A leucine on a helix of the target, a C2 domain-containing protein from flowering plants (Mesangiospermae), touches both helices of the starting design, a 64-residue minibinder. All structures and effects on binding described here are computed predictions, not measurements.

Target sequence: MVQGTLEVLLVCAKGLDDSDFFNKMDPYVILTCRSQEQKSTVAKGAGGEPEWNETFVFTVSVGDDDDAPELIVKIMDSDELSADDFVGEATIPLEAVLLEGNLAPAVHRVVKEDEYCGEIKLALTFTPEDHQARARRHGYREEEEEEEVYGGWKLSN

Starting binder sequence: NKNLSPRRRRRLARAERIYRMGQRATRAFKEKFEKEGRPPTEEERRQYENRLGVYEFFYRRALQ

The two are predicted to dock like this:
């Protein structure tokens, strides 16, 4: 089992379809990771180029039989007088950040009904916690004496 | 191993990439503390071991 903390920096979006001719959109984001859901603040009057610069924290757990984990980023247009409108969605696979630990800010395609609806910029950081798939030897050793923890990494030599 | 299936080749390639990530992380960890002239703290060692656990998990999964 892999588990740990995912930090999401929600930076900004660009090119979102602003269909309201006289009123700019008030975009906000709903981020979903597994059963966890968090919302950004509303970028009032930002139209198709909102900026948030907000950080969200999720717990991530991946077991042997689990599907690949994903972060779902849904963009909504806030409306005080009626129901909020769906603007578009981005799906970010998490395996890369789980492996890399830190992915610098990057843009991701926003889509609605299979059509491109702009881009959203996010930075991701994953901090792993205790690995539960095996009994881990707690290698409390001086650096010069340390055995290689990755002994199984010699498969092809 | 003359003609591995395309699916099997992709799995082996992915496993190899993950294995190399583990080798790079191990090298970087050792080099950091050699350059700084100090042993890692308990927290630094734990974080390193936790990262190796992630590589091992996905490595084994890629081979399945």
């Amino acid at each position: 089992m892999v588990q740990g903390t995912l930090e999401v920096l929600l930076v900004c979006a660009k090119g979102l379809d602003d269909s309201d001719f006289f009123n700019k959109m008030d975009p906000y984001v709903i981020l979903t990771c597994r059963s966890q859901e968090q919302k950004s603040t509303v970028a009032k009057g930002a139209g198709g180029e909102p900026e948030w610069n907000e950080t969200f924290v999720f717990t991530v757990s991946v077991g042997d039989d689990d599907d690949a984990p994903e972060l779902i980023v849904k963009i909504m247009d806030s409306d005080e007088l009626s129901a909020d409108d769906f603007v578009g969605e981005a799906t970010i696979p998490l395996e890369a950040v789980l492996l890399e630990g830190n992915l610098a800010p990057a843009v991701h395609r926003v889509v609605k009904e299979d059509e491109y609806c702009g881009e959203i910029k996010l930075a991701l950081t994953f901090t792993p916690e205790d690995h539960q798939a095996r009994a881990r030897r707690h290698g409390y050793r001086e650096e010069e004496e340390e055995e290689e923890v990755y002994g199984g990494w010699k498969l092809s030599n | 191993n003359k003609n591995l299936s395309p699916r099997r080749r992709r799995r082996l390639a992915r496993a190899e990439r993950i294995y190399r990530m583990g080798q790079r992380a191990t090298r970087a960890f050792k080099e950091k503390f050699e350059k700084e002239g100090r042993p890692p703290t308990e927290e630094e060692r734990r974080q390193y071991e936790n990262r190796l656990g992630v590589y091992e998990f996905f490595y084994r999964r890629a081979l399945q």

That leucine is target L99, and binder I18, M21, Y55 and F58 gather around it. From helix 2 of the binder, F57 rests on a patch formed by target M1, V2, V62, G63 and D64, while N50, R51 and V54 meet target P128. From helix 1, binder R14 pairs with target E95, and binder Y19 lies against target W153. Each candidate carries substitutions in the best binder so far, called the template.

## Candidate 1: E42K

The E42K variant should bind the target about as well as the template. Binder position 42, on helix 2, makes no lasting contact with either side chain, which probably explains why reversing its charge matters so little. The pose shifts and binder N50 reaches target D130, but the substitution is not kept.

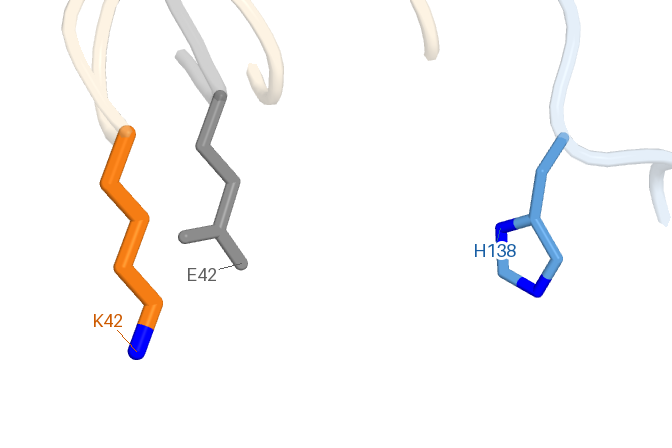
E42K near target H138, with the old side chain in gray, the new one in orange and the target in blue. Each close-up shows one of several predicted models, with close polar atoms joined by dashes; only those that persist from model to model count as bonds in the text.

## Candidate 2: I18Y+F57N

For I18Y+F57N, predicted binding deteriorates sharply relative to the template, and the binder cannot be placed reliably. Asparagine puts a small polar group where binder F57 covered the largely nonpolar patch around target V2 and V62, and tyrosine adds bulk where binder I18 met target L99. Either could be responsible, and both are dropped.

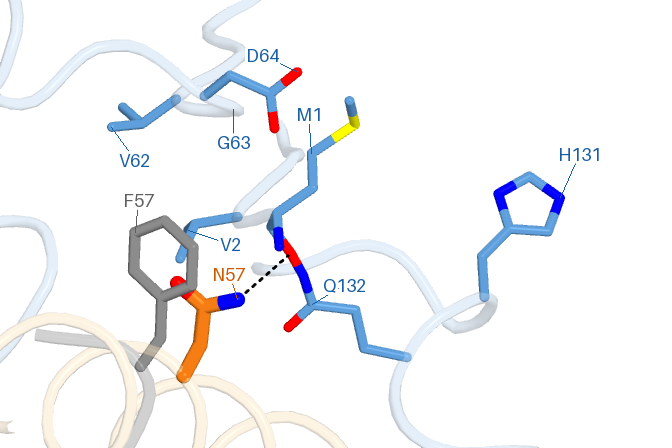
F57N with target M1, V2, V62, G63, D64, H131 and Q132.

## Candidate 3: F58G

Swap in F58G and the design is expected to end up a far weaker binder, with no dependable pose. In the template, this helix 2 ring lies against target E95, L98 and L99. Glycine removes that hydrophobic cover and may also loosen the helix. As the only substitution, it shows that position 58 matters in its own right, and F58 stays.

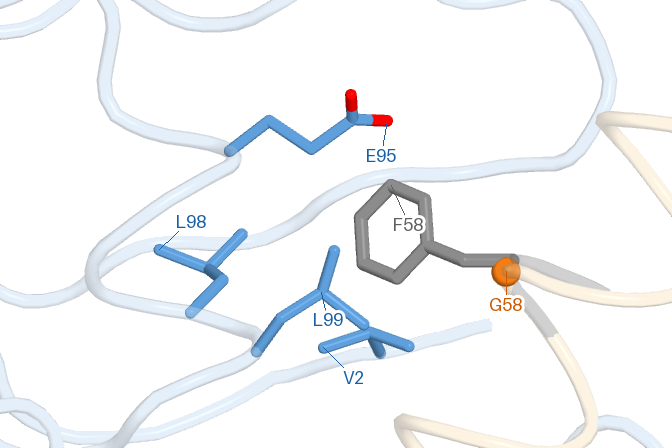
F58G overlaid on the template's pose, with target V2, E95, L98 and L99.

## Candidate 4: I18W+L52R+Y59I+R61N

The I18W+L52R+Y59I+R61N variant should bind much less tightly than the template and is discarded. No trustworthy complex emerges, so only the old contacts offer clues. Tryptophan at 18 may crowd target L99, arginine at 52 brings charge near target Y150 and W153, and isoleucine at 59 replaces a ring that rested on target L155. Asparagine at 61 is probably too short to keep the hydrogen bonds to the backbone of target G63 and D66.

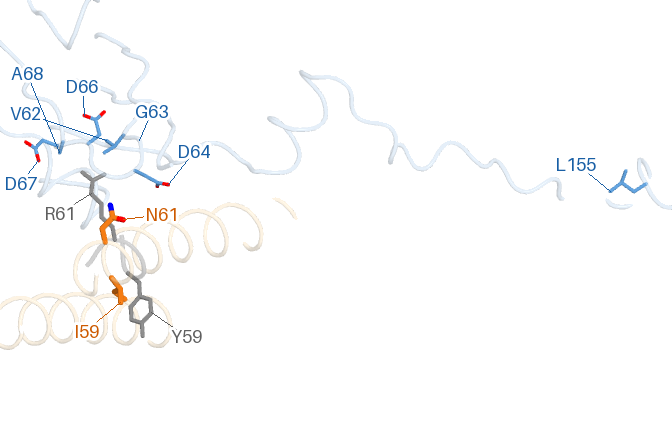
R61N and Y59I with target V62, G63, D64, D66, D67, A68 and L155.

## Candidate 5: R38Y+P40H+N50I+F57R

With R38Y+P40H+N50I+F57R, computed binding falls far below the template's, and the pose is unresolved. Binder R38 and P40 sit in a loop without lasting target contacts. Likelier causes are N50I, which removes an amide that can hydrogen-bond to the backbone of target P128, and F57R, which puts a charge on the patch around target V2. None of the four is kept.

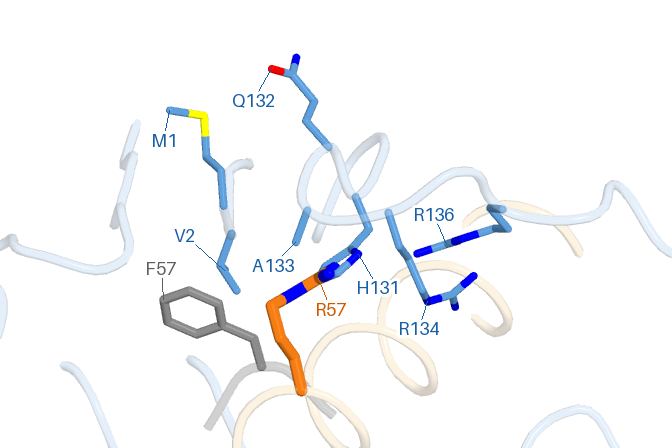
F57R overlaid on the template's pose, with target M1, V2, H131, Q132, A133, R134 and R136.

## Candidate 6: R14H

Swap in R14H and the design is predicted to become a stronger binder. On helix 1, the salt bridge to target E95 gives way to a hydrogen bond with the same residue, and binder V54 gains contact with target L99. The compact histidine may let the binder settle closer while still offering the glutamate a polar partner. R14H enters the template.

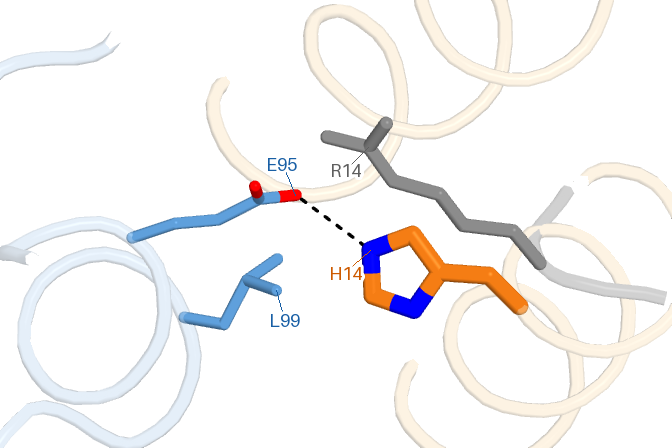
R14H with target E95 and L99.

## Candidate 7: R61K

The R61K variant should hold the target about as tightly as the template. Arginine hydrogen-bonds to the backbone of target G63 and D66, and lysine, in a shifted pose, to that of D64 and D66. This acidic loop seems content with either long, positive donor. The template keeps R61.

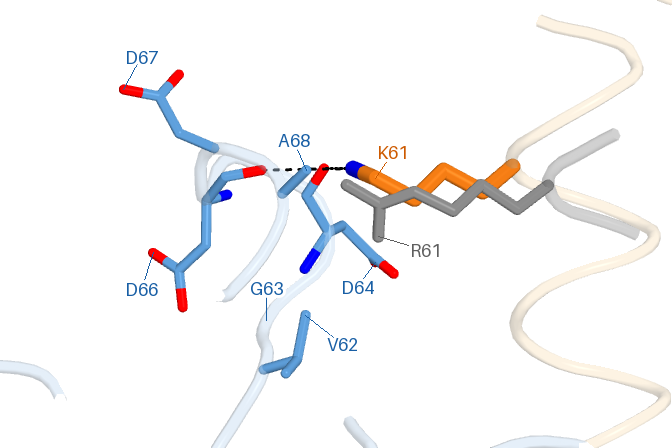
R61K with target V62, G63, D64, D66, D67 and A68.

## Candidate 8: E56L+R61M

For E56L+R61M, modelled binding deteriorates severely, leaving no credible pose, and the pair is rejected. Binder E56 only grazes target R136 and W153, whereas binder R61 hydrogen-bonds to the target's acidic loop. Methionine has neither the charge nor the donor groups that arginine and lysine share. That makes it the likelier cause, although E56L may contribute.

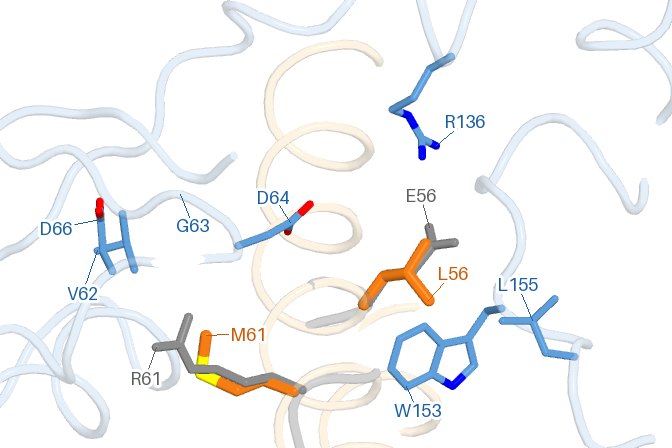
R61M and E56L overlaid on the template's pose, with target V62, G63, D64, D66, R136, W153 and L155.

## Candidate 9: H14E+Y48F+R51E+L52R

Bring in H14E+Y48F+R51E+L52R and the predicted result is a much weaker binder with no settled placement. Glutamate at 14 would face target E95, turning a hydrogen bond into probable repulsion. R51E reverses a charge beside target P128, L52R adds one near target W153, and Y48F alters a residue with no lasting contact. Their effects cannot be separated, and the template stands.

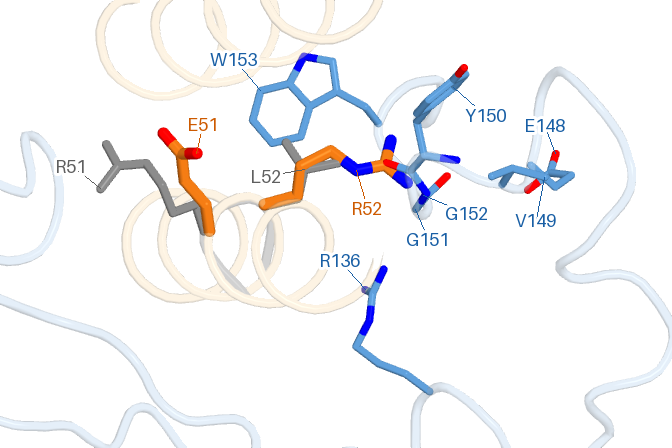
R51E and L52R overlaid on the template's pose, with target R136 and E148 through W153.

## Candidate 10: Y48V+N50H+L52Y+Y59E

The Y48V+N50H+L52Y+Y59E variant should bind far less tightly than the template, and its pose is uncertain. Of these helix 2 residues, only N50 sits firmly against the target, at P128 and E129, while binder L52 brushes target W153. Larger rings at 50 and 52 may fit poorly, but the contacts do not identify a cause. The set is dropped.

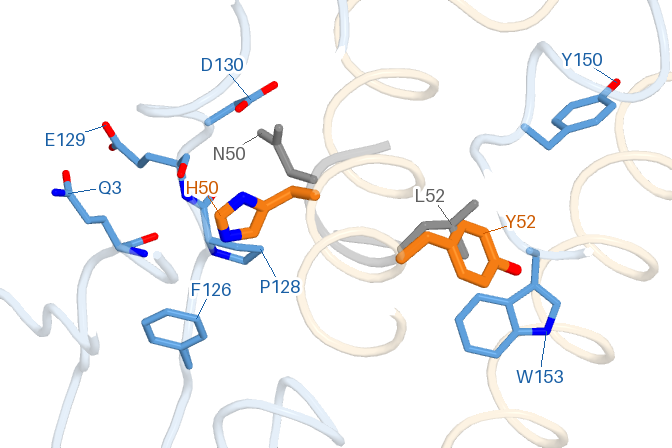
N50H and L52Y overlaid on the template's pose, with target Q3, F126, P128, E129, D130, Y150 and W153.

## Candidate 11: R46T

With R46T, predicted binding persists essentially unchanged, though the pose moves. Neither arginine nor threonine at this helix 2 position engages the target consistently, so there appears to be little to lose in this template. R46 stays.

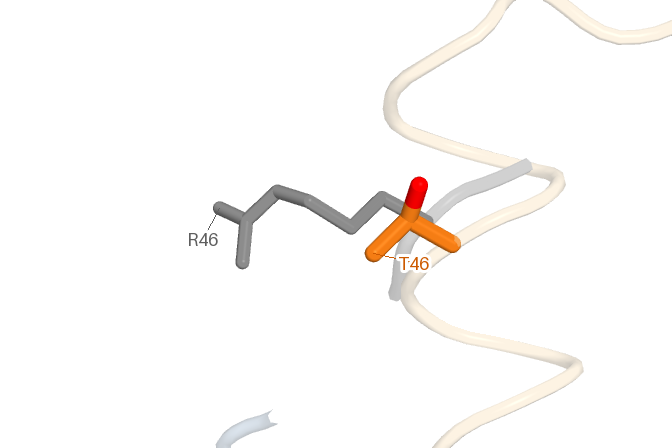
R46T, with no target residue near enough to be drawn.

## Candidate 12: H14F+Y19S

Swap in H14F+Y19S and the design is expected to bind much like the template. Phenylalanine trades the hydrogen bond to target E95 for packing against target L99, while serine gives up most of the tyrosine's contact with target W153. The pose shifts, and binder I18 and V54 lose touch with target L99. Gains and losses may cancel, and the pair is not adopted.

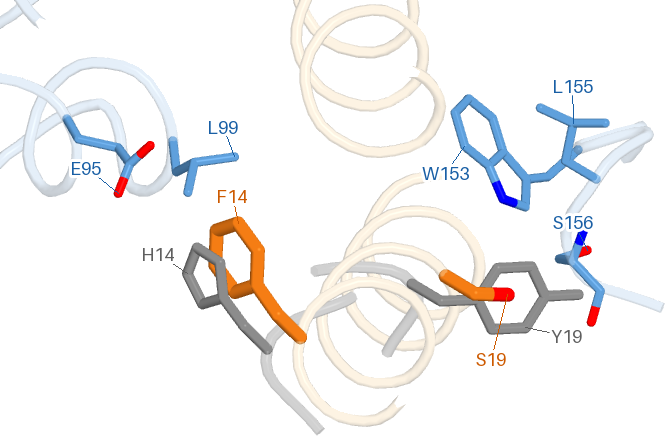
Y19S and H14F with target E95, L99, W153, L155 and S156.

## Candidate 13: G22K+N50A

The G22K+N50A variant should bind the target far more tightly than the template. On helix 1, glycine hardly reached target W153, whereas lysine lies against it, offering a long aliphatic stem suited to an indole ring. In the shifted pose, alanine at 50 keeps target P128 and exchanges E129 for D130. Filling a gap at one site and trimming bulk at the other may both help. Neither is tested alone, and both join the template.

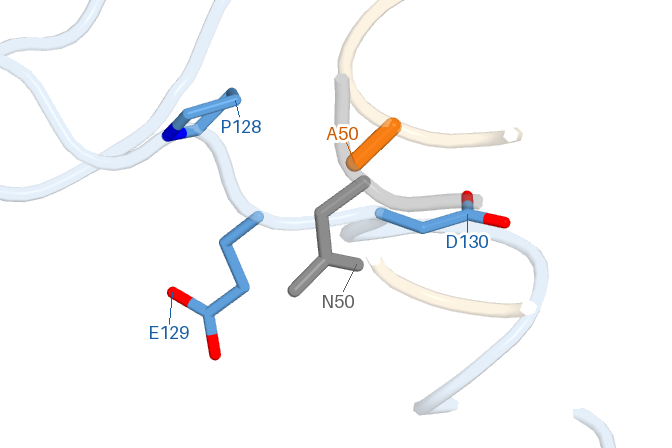
N50A with target P128, E129 and D130.

## Candidate 14: R46T+Y55R

For R46T+Y55R, computed binding drops steeply, and no reliable complex forms. Binder R46 has no lasting contact here, and R46T was neutral in the previous template. Suspicion therefore falls on Y55R, which replaces an aromatic ring against target L99 with a charged group that this template may not accommodate. Neither is kept.

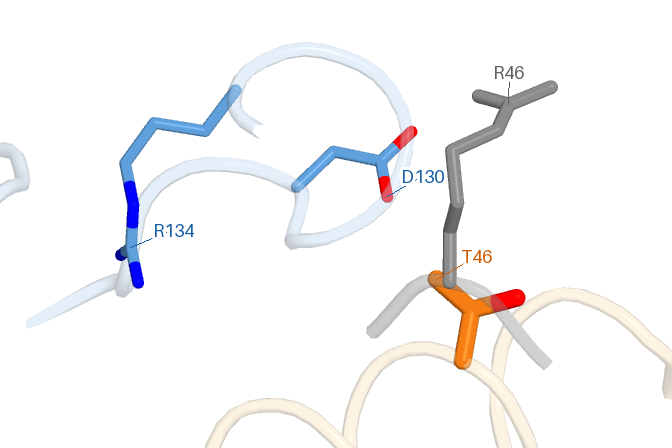
R46T with target D130 and R134.

## Candidate 15: S5T+Y55R

Put in S5T+Y55R and the design is modelled as a far weaker binder, again without a clear pose, so the template stands. S5T is a mild change at a binder loop position with no stable target contact. The two results together suggest that arginine at 55, next to target L99, is poorly tolerated among this template's side chains.

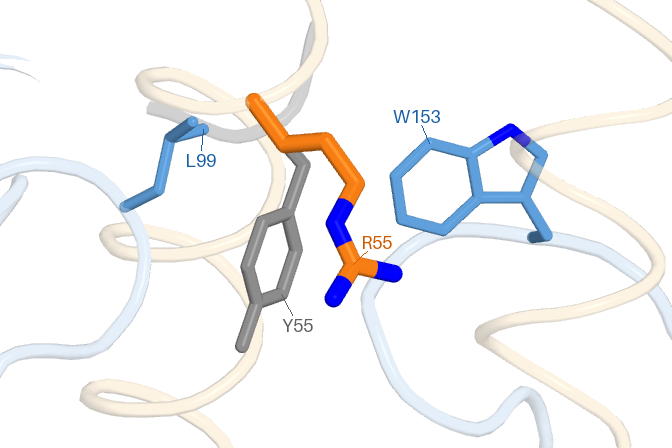
Y55R with target L99 and W153.

## Candidate 16: Y19F+E56T+F57V+F58M

The Y19F+E56T+F57V+F58M variant should bind less tightly than the template and is not kept. Valine at 57 still touches target M1 and V2 but no longer reaches V62, G63 or D64, while methionine at 58 retains target E95, L98 and L99. Binder positions 19 and 56 lose target W153, and binder V54 leaves target L99. The shifted pose adds packing from binder H14 and R61, apparently too little to offset the lost cover.

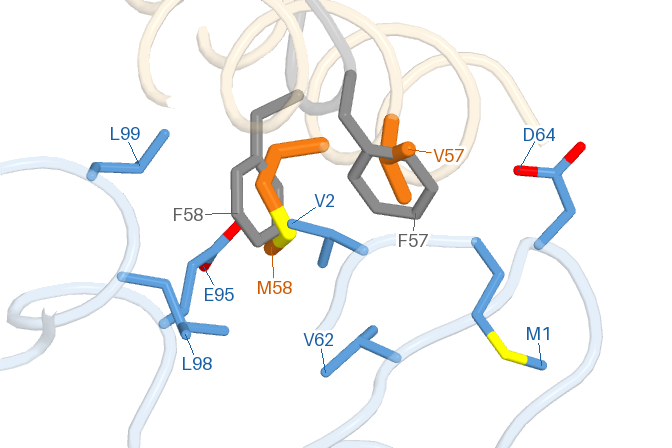
F57V and F58M with target M1, V2, V62, D64, E95, L98 and L99.

## Candidate 17: A25H+R61K

With A25H+R61K, predicted binding stays about level. Binder position 25 makes no lasting contact before or after, and lysine at 61 again finds the acidic loop, bonding to the backbone of target D64 in place of G63 and D66. Binder Y48 and L52 pick up target Y150 without a clear benefit, so the template is unchanged.

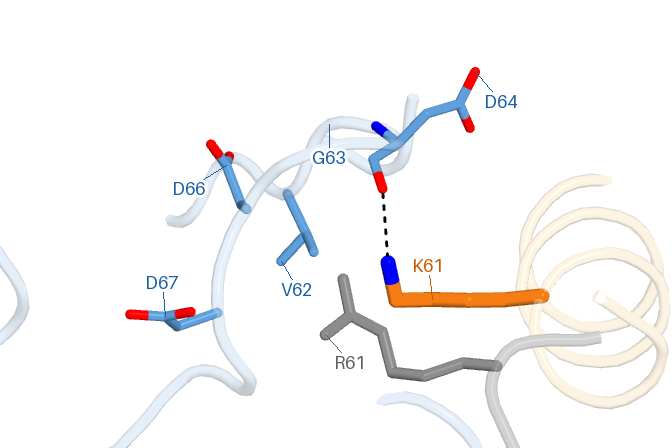
R61K with target V62, G63, D64, D66 and D67.

## Candidate 18: K22V+G53A+Y55R+R61K

Swap in K22V+G53A+Y55R+R61K and the design is predicted to end up a stronger binder, so all four enter the template. Valine at 22 keeps the contact with target W153, and lysine at 61 bonds to the backbone of target D64. Alanine at 53 has no lasting contact but may steady helix 2. Arginine at 55 lies against target L99, as tyrosine did, and adds a hydrogen bond to its backbone, although binder V54 loses that leucine as the pose shifts.

Both earlier candidates with Y55R had lysine at binder position 22. Removing that charge may relieve repulsion, or G53A and the new pose may position the arginine better. No variant separates these explanations.

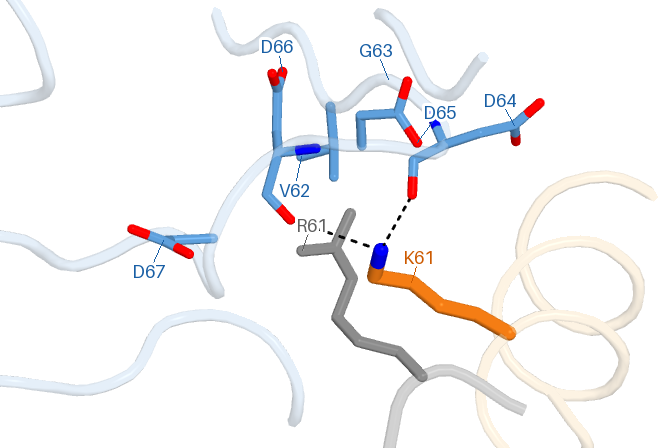
R61K with target V62 through D67.

## Candidate 19: K30R+R46A+A50Q+F58L

The K30R+R46A+A50Q+F58L variant should bind much less tightly than the template and is rejected. Binder R46 now forms a salt bridge with target D130, which alanine removes. Glutamine at 50 leaves target P128 for R134, leucine at 58 keeps target L98 and L99 but loses E95, and position 30 gives up a glancing contact with target Y150. As the pose moves, binder Y19 loses target L155 and binder V54 loses target L98. Several losses probably add up.

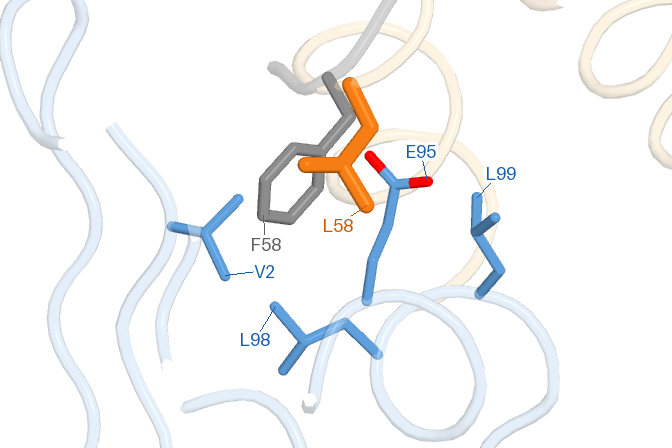
F58L with target V2, E95, L98 and L99.

## The resulting design and what the target favors

The best design is candidate 18, which carries R14H+G22V+N50A+G53A+Y55R+R61K relative to the start. It is predicted to bind far better than the starting design, and its interface is modelled with confidence.

Final binder sequence: NKNLSPRRRRRLAHAERIYRMVQRATRAFKEKFEKEGRPPTEEERRQYEARLAVREFFYRKALQ

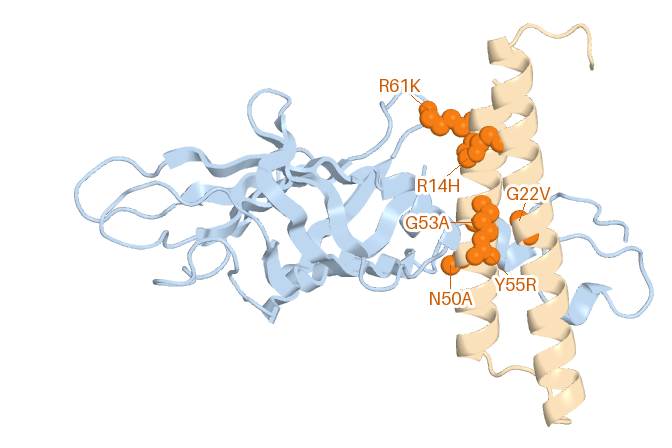
The whole final complex, with the target in pale blue, the binder in pale orange and the side chains that differ from the start as orange spheres.

The predictions favor a hydrophobic center on binder helix 2, with F57 across target M1, V2 and V62 through D64, F58 against target E95, L98 and L99, and V54 among target V2, L98 and P128. Every candidate that replaces either phenylalanine fares worse, although only F58G is tested alone. Binder I18 and M21 complete the cover of target L99, and larger rings at 18 appear only in combinations that fare far worse.

Around that center, the target's acidic residues favor donors: histidine over arginine at binder 14 for target E95, and lysine or arginine at binder 61 for the loop around target D64. The best designs pair a small alanine at binder 50, beside target P128, with a side chain at 22 that reaches target W153. Other preferences depend on context. Arginine can replace tyrosine at binder 55, but has done so only alongside V22, A53 and K61. Binder R46 is dispensable in an earlier template, yet pairs with target D130 in the final one.

The predictions argue against small or polar residues at binder 57 and 58 and against R55 alongside K22. More tentatively, they also disfavor an acid at 14, bulk at 50 and an uncharged side chain at 61.